A phenylalanine on a loop marks this site, with a leucine and an isoleucine on the helix just before it and a second loop nearby offering leucine, serine and arginine. The target is a pyridoxamine 5'-phosphate oxidase putative domain-containing protein from Alphaproteobacteria, and its partner is a 70-residue minibinder. Every structure and every effect on binding here is computed, not measured at the bench.

The target sequence is: MQQYCRLKLQKGGLQIMAQKAPDKTELADQRDLVLAAAKTLIIGAPPDAEEASLPEMGVTPSIHHEGFFYIYPSRLSAHVRSMLEVKHAQFLVIEDEATAQNIWARKRIRFAANLVEIERKSDEFDRLSTLFAARHGPTMDLIRDFTDFHMLKLVPTSGIMVLGFAKAYQLDGPGLDIVEHLRES

The starting binder is: SRRTSNKAARRLVALIRRLIRIAQGTGDPGEFRKALRYALAQIAQFADTNPGADLTEARALERQIERMLQ

A model of the two together, with the target as the first chain:
């Protein structure tokens, strides 16, 4: 916000009206809306060193439950094999193009996360599978027992939230806590 | 690796054959089409995410599914 105020300064000594910075509660509400709207995640996984030096990219359906994302991807995909090996990946949640107020500054959260596998023979796996079916429909029942699929909890370590032009924020820890407004330096 | 891609291709074929069996066993035309369309999506995603994989059998299953959906 400060860079916009500087860009709007007028000659002749006009004072800039101070704009109230959003408080952390308002920012947390906006973060939670972005996270809750996501039905899929974009995945950035480490490259497969044997075949390519480029990152492995993918898209997968997700659920958001008790503050964490869960995904059920298949190791049939190269990006899934890569992230299962290192147990770490980056993820992107981004508002749809059709609903964006500014295509150049779509609301989004990119975060790095550790991956925690949920064991197939656990009550937790069964509960999450039911939630997947409720969220995304009965396709989950077609793949629930196929062992190439892995139920993964995403535990964030850090991230960046963009809510618009000049509205970028550093996120930290498993709760994606808002810790810093990123500004021009 | 080629060895990893060949194993993945065999596992894809197993998944697709399972989805075909599920589709053929349902009495519901909506579930039939849903299972087969999901199978087609998995073949497409595999091809996109496994360049250089041997898709000969997966493509044959794809053609079979397309005939079933006509």
């Amino acid at each position: 916000m400060q860079q916009y105020c500087r860009l709007k300064l007028q000659k002749g000594g006009l004072q800039i009206m101070a704009q109230k910075a959003p408080d952390k509660t308002e920012l947390a509400d906006q973060r939670d809306l972005v996270l809750a709207a996501a039905k899929t995640l974009i995945i950035g996984a480490p490259p497969d060193a044997e075949e390519a030096s480029l990152p492995e990219m993918g898209v997968t359906p997700s659920i958001h439950h008790e503050g964490f994302f869960y995904i059920y991807p298949s190791r049939l995909s190269a990006h899934v094999r890569s992230m299962l090996e290192v147990k770490h990946a980056q993820f992107l949640v981004i508002e749809d193009e059709a609903t964006a107020q500014n295509i150049w500054a779509r609301k989004r959260i990119r975060f790095a996360a550790n991956l925690v596998e949920i064991e197939r023979k656990s009550d937790e796996f069964d509960r999450l599978s039911t939630l997947f079916a409720a969220r995304h429909g009965p396709t989950m029942d077609l793949i629930r027992d196929f062992t190439d699929f892995h139920m993964l909890k995403l535990v964030p370590t850090s991230g960046i939230m963009v809510l618009g032009f000049a509205k970028a924020y550093q996120l930290d820890g498993p709760g994606l806590d808002i810790v810093e407004h990123l500004r021009e330096s | 690796s080629r060895r990893t891609s060949n194993k993945a291709a065999r596992r894809l074929v197993a998944l697709i054959r399972r989805l075909i069996r599920i589709a053929q066993g349902t009495g519901d035309p909506g579930e039939f089409r849903k299972a087969l369309r999901y199978a087609l999506a998995q073949i497409a995603q595999f091809a996109d995410t496994n360049p250089g994989a041997d898709l000969t059998e997966a493509r044959a299953l794809e053609r079979q599914i397309e005939r079933m959906l006509q």

The binder's first helix lays L12 against target L76, L15 against target F146 and F149, and L19 and I22 against target L142, while R11 forms a salt bridge with target D148. From the second helix, Y38 meets target T139 and I143, and Q45, F46 and T49 gather around target L76 and S77. Each variant is a change to the best binder so far, the reference, and is compared with it.

The variant with L to W at position 12 and T to L at position 49 is predicted to lose much of its affinity. In the reference these residues rest on target L76 and S77 respectively, but the variant has no reliable placement. Two larger side chains may crowd that loop, though neither can be blamed alone.

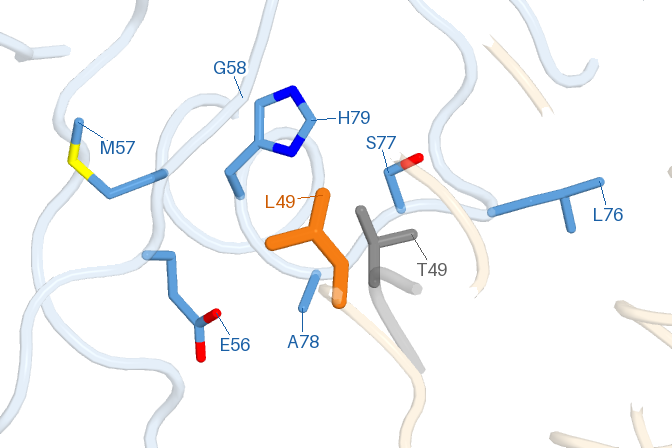
T to L at position 49 beside target L76, S77, A78 and H79, with the old side chain gray, the new one orange and the target's residues blue. Dashes in these pictures mark polar contacts in a single prediction; only those that persist from model to model count as bonds in the text.

For the variant with A to Y at position 8, predicted affinity rises. The alanine, on the first helix, only grazes target L76 and R81, whereas tyrosine lies against both and against target R75, to which it also hydrogen bonds. Filling this space apparently outweighs the loss of two contacts, binder T4 with target R81 and binder R11 with target F146. This becomes the reference.

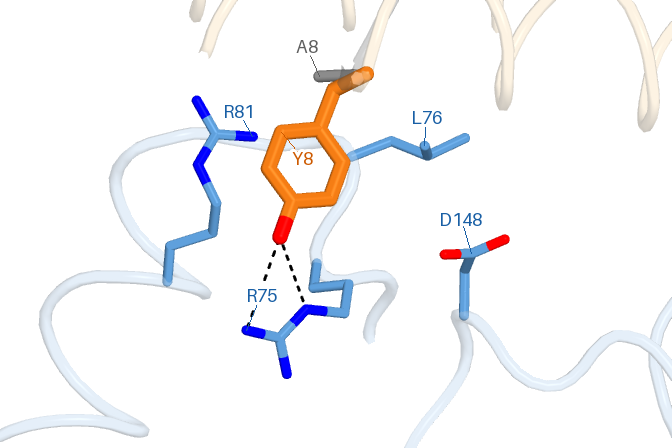
A to Y at position 8, with target R75, L76, R81 and D148.

On E to L at position 31, the computed verdict is a greatly impaired binder. The glutamate, on the second helix, just brushes target P138, and with leucine the binding mode becomes uncertain. So slight an original contact does not explain so large a loss.

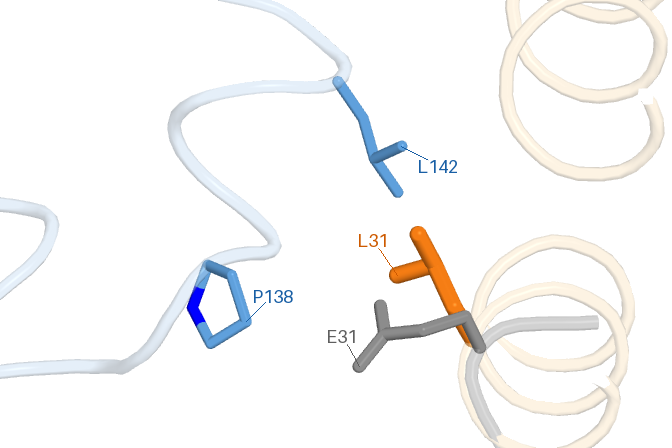
E to L at position 31, laid onto the reference pose beside target P138 and L142.

The variant with N to I at position 50 is expected to bind far more weakly. The asparagine, in a binder loop, hydrogen bonds to target R81 and to the backbone of target L76. An isoleucine side chain can make neither bond, which is probably why no convincing complex emerges.

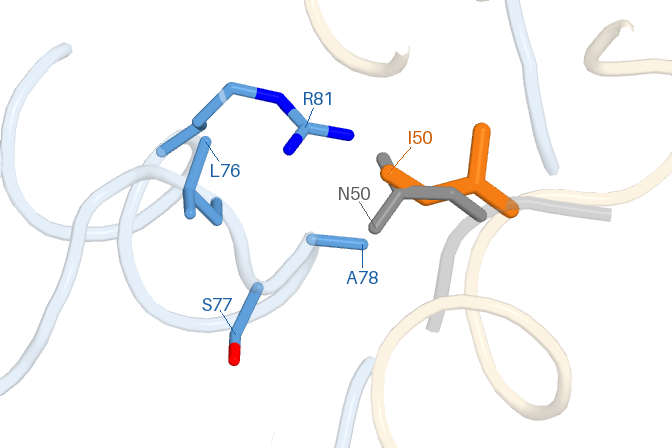
N to I at position 50, with target L76, S77, A78 and R81.

With L to Y at position 15, modelled affinity falls sharply. Tyrosine keeps the leucine's contacts with target F146 and F149 and adds target L76 and I143, while binder R18 gains target F146. The contacts alone do not explain the loss; perhaps a large ring with a polar hydroxyl sits badly among these hydrophobic residues.

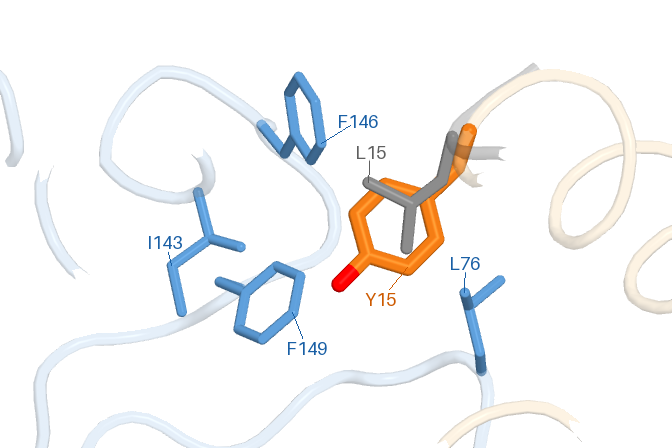
L to Y at position 15, with target L76, I143, F146 and F149.

For Y to Q at position 8, the prediction is a much poorer binder. The tyrosine spans target R75, L76 and R81, and with glutamine the binder cannot be placed with confidence. Glutamine can still hydrogen bond, so the missing ingredient is likely the broad ring, well suited to lying against arginine and leucine.

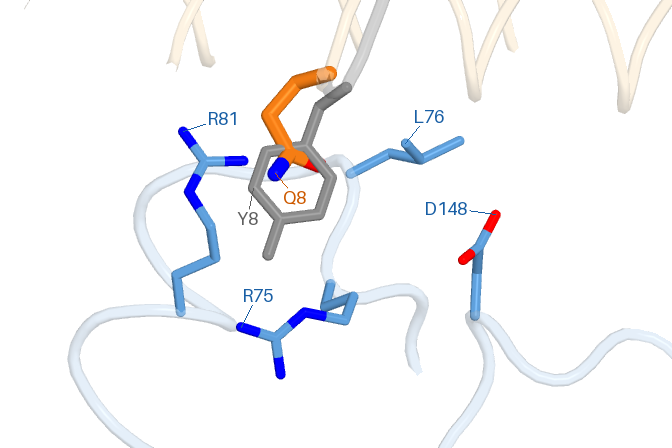
Y to Q at position 8, with target R75, L76, R81 and D148.

The variant with A to L at position 35 is predicted to lose affinity. Either side chain reaches from the second helix to target L142, so the extra bulk finds no new partner. Binder R18 and L19 gain target F146, but binder R11 loses its packing against target D148, and binder L15 leaves target F149. This suggests that leucine nudges the interface into a poorer fit.

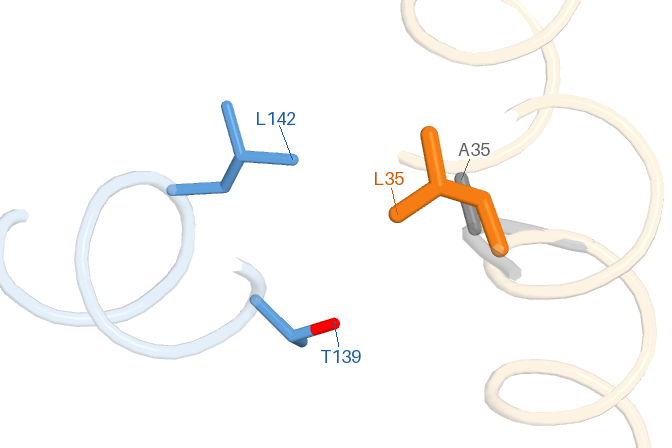
A to L at position 35, with target T139 and L142.

With L to Y at position 15 and L to V at position 19, computed affinity drops steeply. The two leucines cover target F146, F149 and L142, and their replacements yield no dependable arrangement. Tyrosine at 15 is already costly alone, and a smaller neighbour evidently does not rescue it.

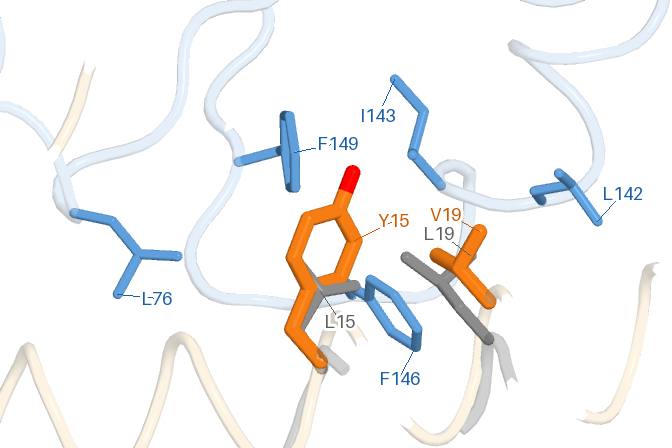
L to Y at position 15 and L to V at position 19, with target L76, L142, I143, F146 and F149.

On Q to V at position 45 with F to M at position 46, the modelled verdict is a severely impaired binder. In the reference, the glutamine hydrogen bonds to target S77 and the phenylalanine leans on target L76; the variant's placement is unresolved. It gives up both a polar group and a rigid ring, and either loss could matter.

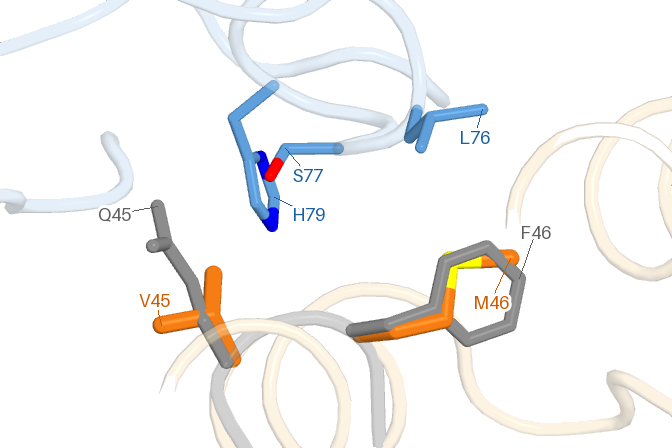
Q to V at position 45 and F to M at position 46, with target L76, S77 and H79.

The variant with F to L at position 46 and N to Q at position 50 is expected to lose a great deal of affinity. Both original residues hold target L76, and no trustworthy complex remains to inspect. Glutamine keeps the amide, but its extra carbon may misplace the hydrogen bonds, an effect we cannot separate from losing the ring.

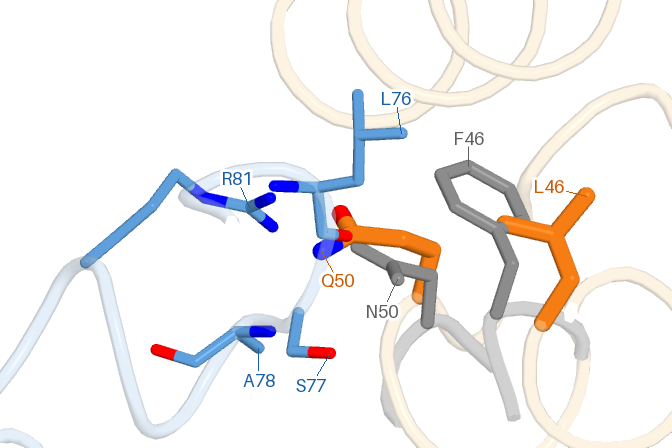
F to L at position 46 and N to Q at position 50, laid onto the reference pose beside target L76, S77, A78 and R81.

For F to A at position 46, predicted affinity falls. Alanine loses the packing against target L76 and makes no lasting contact of its own, although binder R18 picks up target F146. The ring therefore seems useful, but this loss is milder than in the two paired variants, hinting that their substitutions at 45 and 50 add harm.

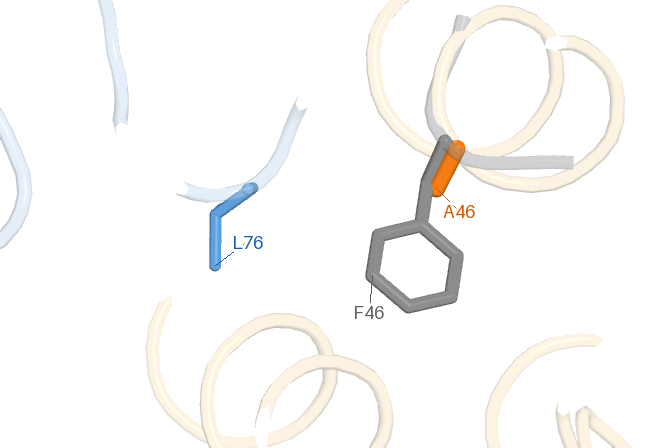
F to A at position 46, with target L76.

For K to L at position 34, the prediction is an improved binder. Lysine, on the second helix, scarcely reaches target P138 and T139, whereas leucine settles against the proline, plausibly a better match for its nonpolar ring. Binder R18 and L19 also gain target F146 and binder Y38 gains target L142, while binder L15 loses target F149. L34 joins Y8 in the reference.

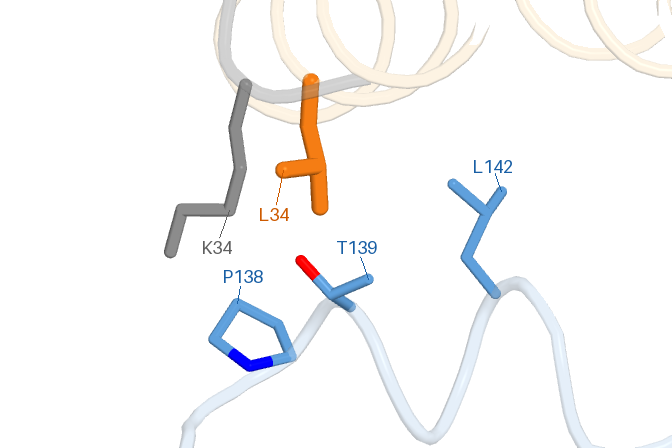
K to L at position 34, with target P138, T139 and L142.

The variant with R to E at position 18 and E to Y at position 31 is predicted to gain affinity. Position 18 lies against target F146 with either charge. Position 31, which has no stable contact in the reference, now covers target P138 and L142 and hydrogen bonds to the latter's backbone. Binder R11 gains target L76 and binder L34 gains target T139, while binder Y8 loses its hydrogen bond to target R75, and binder I22 and Y38 leave target L142. Tyrosine's reach and hydroxyl may supply what leucine at 31 lacks, but the charge reversal at 18 could contribute too. Both substitutions are carried forward.

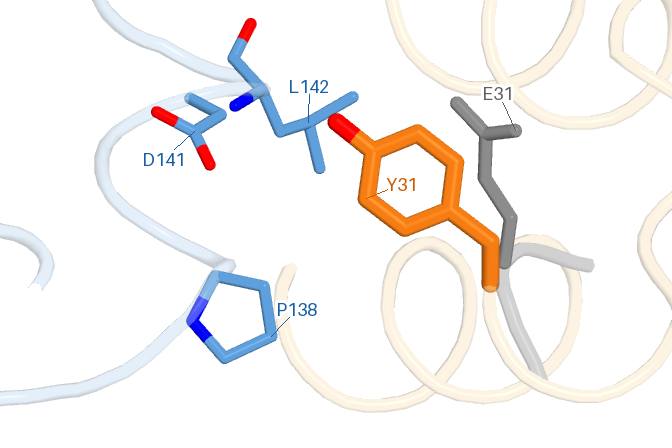
E to Y at position 31, with target P138, D141 and L142.

With L to I at position 19, modelled affinity falls a long way. Leucine bridges target L142 and F146, but isoleucine keeps only F146, and binder R11 stops packing against target L76 and D148. The two side chains are isomers, so shape is the likely cause, with isoleucine branching closer to the backbone.

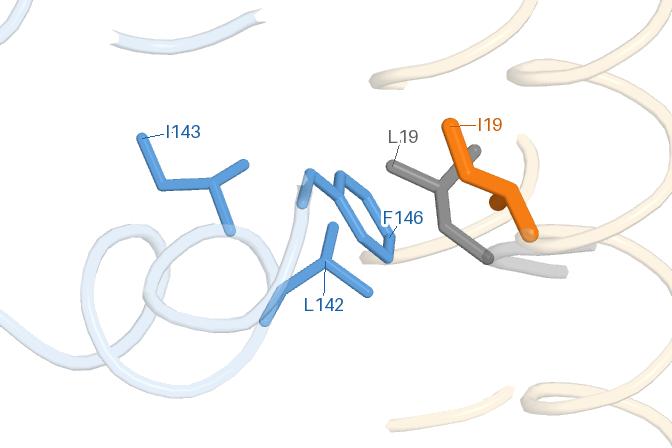
L to I at position 19, with target L142, I143 and F146.

On Y to F at position 38 with Q to E at position 45, the computed verdict is a better binder. Phenylalanine retains target T139 and I143 and adds target F149, while glutamate preserves the hydrogen bond to target S77. Shedding the hydroxyl may suit the hydrophobic patch, and a carboxylate may accept the serine's hydrogen bond more strongly, but the credit cannot be divided. Both enter the reference.

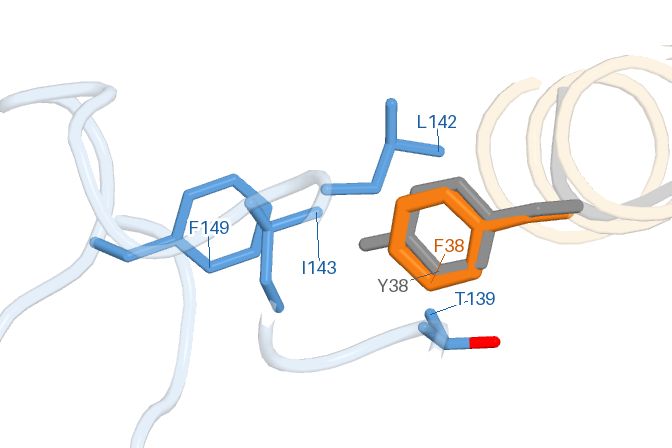
Y to F at position 38, with target T139, L142, I143 and F149.

The variant with L to M at position 12 and L to N at position 15 is expected to bind much less well. Methionine still meets target L76, and asparagine keeps target F146 while adding a hydrogen bond to target D148. Binder A35 gains target L142, but binder Y31 loses its backbone hydrogen bond there, binder I22 leaves target F146, and binder L34 leaves target T139. The new bond may not repay the cost of burying an amide, though methionine could share the blame.

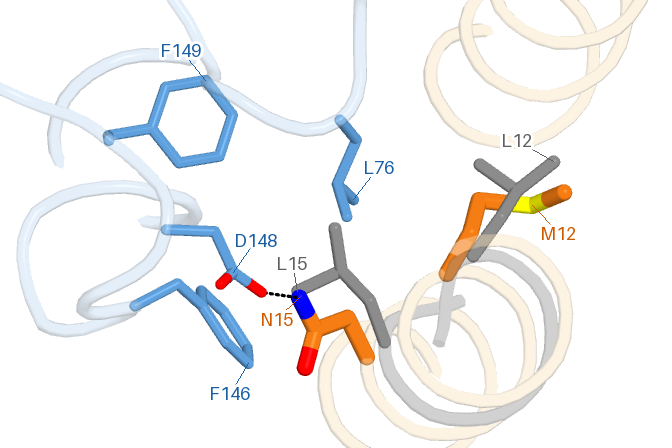
L to M at position 12 and L to N at position 15, with target L76, F146, D148 and F149.

The best design overall thus carries Y8, E18, Y31, L34, F38 and E45. It is predicted to bind far better than the start, and its interface is modelled with confidence.

Its sequence is: SRRTSNKYARRLVALIRELIRIAQGTGDPGYFRLALRFALAQIAEFADTNPGADLTEARALERQIERMLQ

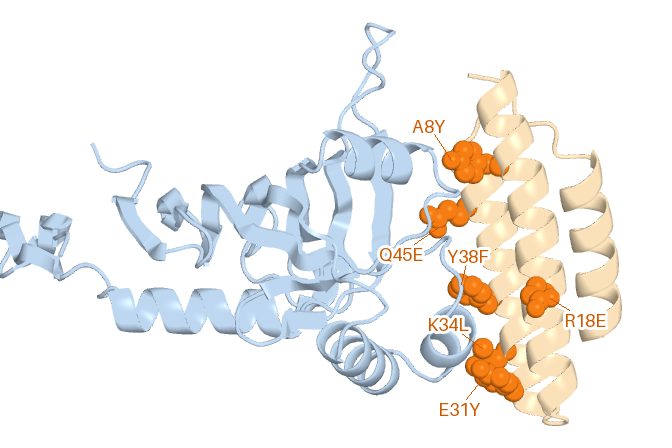
The whole final complex, with the target pale blue, the binder pale orange and the side chains that differ from the start as orange spheres.

Around target R75, L76, S77 and R81, the predictions favor a binder that combines rings with well-placed polar groups: tyrosine at 8, phenylalanine at 46, asparagine at 50 and a hydrogen-bonding side chain such as glutamate at 45. Binder L12 and T49 remain alongside, as does the salt bridge from binder R11 to target D148, though none is tested alone.

From target P138 to F149, they favor closely fitted hydrophobic side chains, with leucine at binder positions 15, 19 and 34 and a small alanine at 35. Tyrosine at 31 and phenylalanine at 38 extend that surface, supported only in their pairings with glutamate at 18 and 45 respectively. What they disfavor is a bulky or polar residue at 15, branching near the backbone at 19, leucine at 31 or 35, replacing the asparagine at 50, and removing the ring at 8 or 46.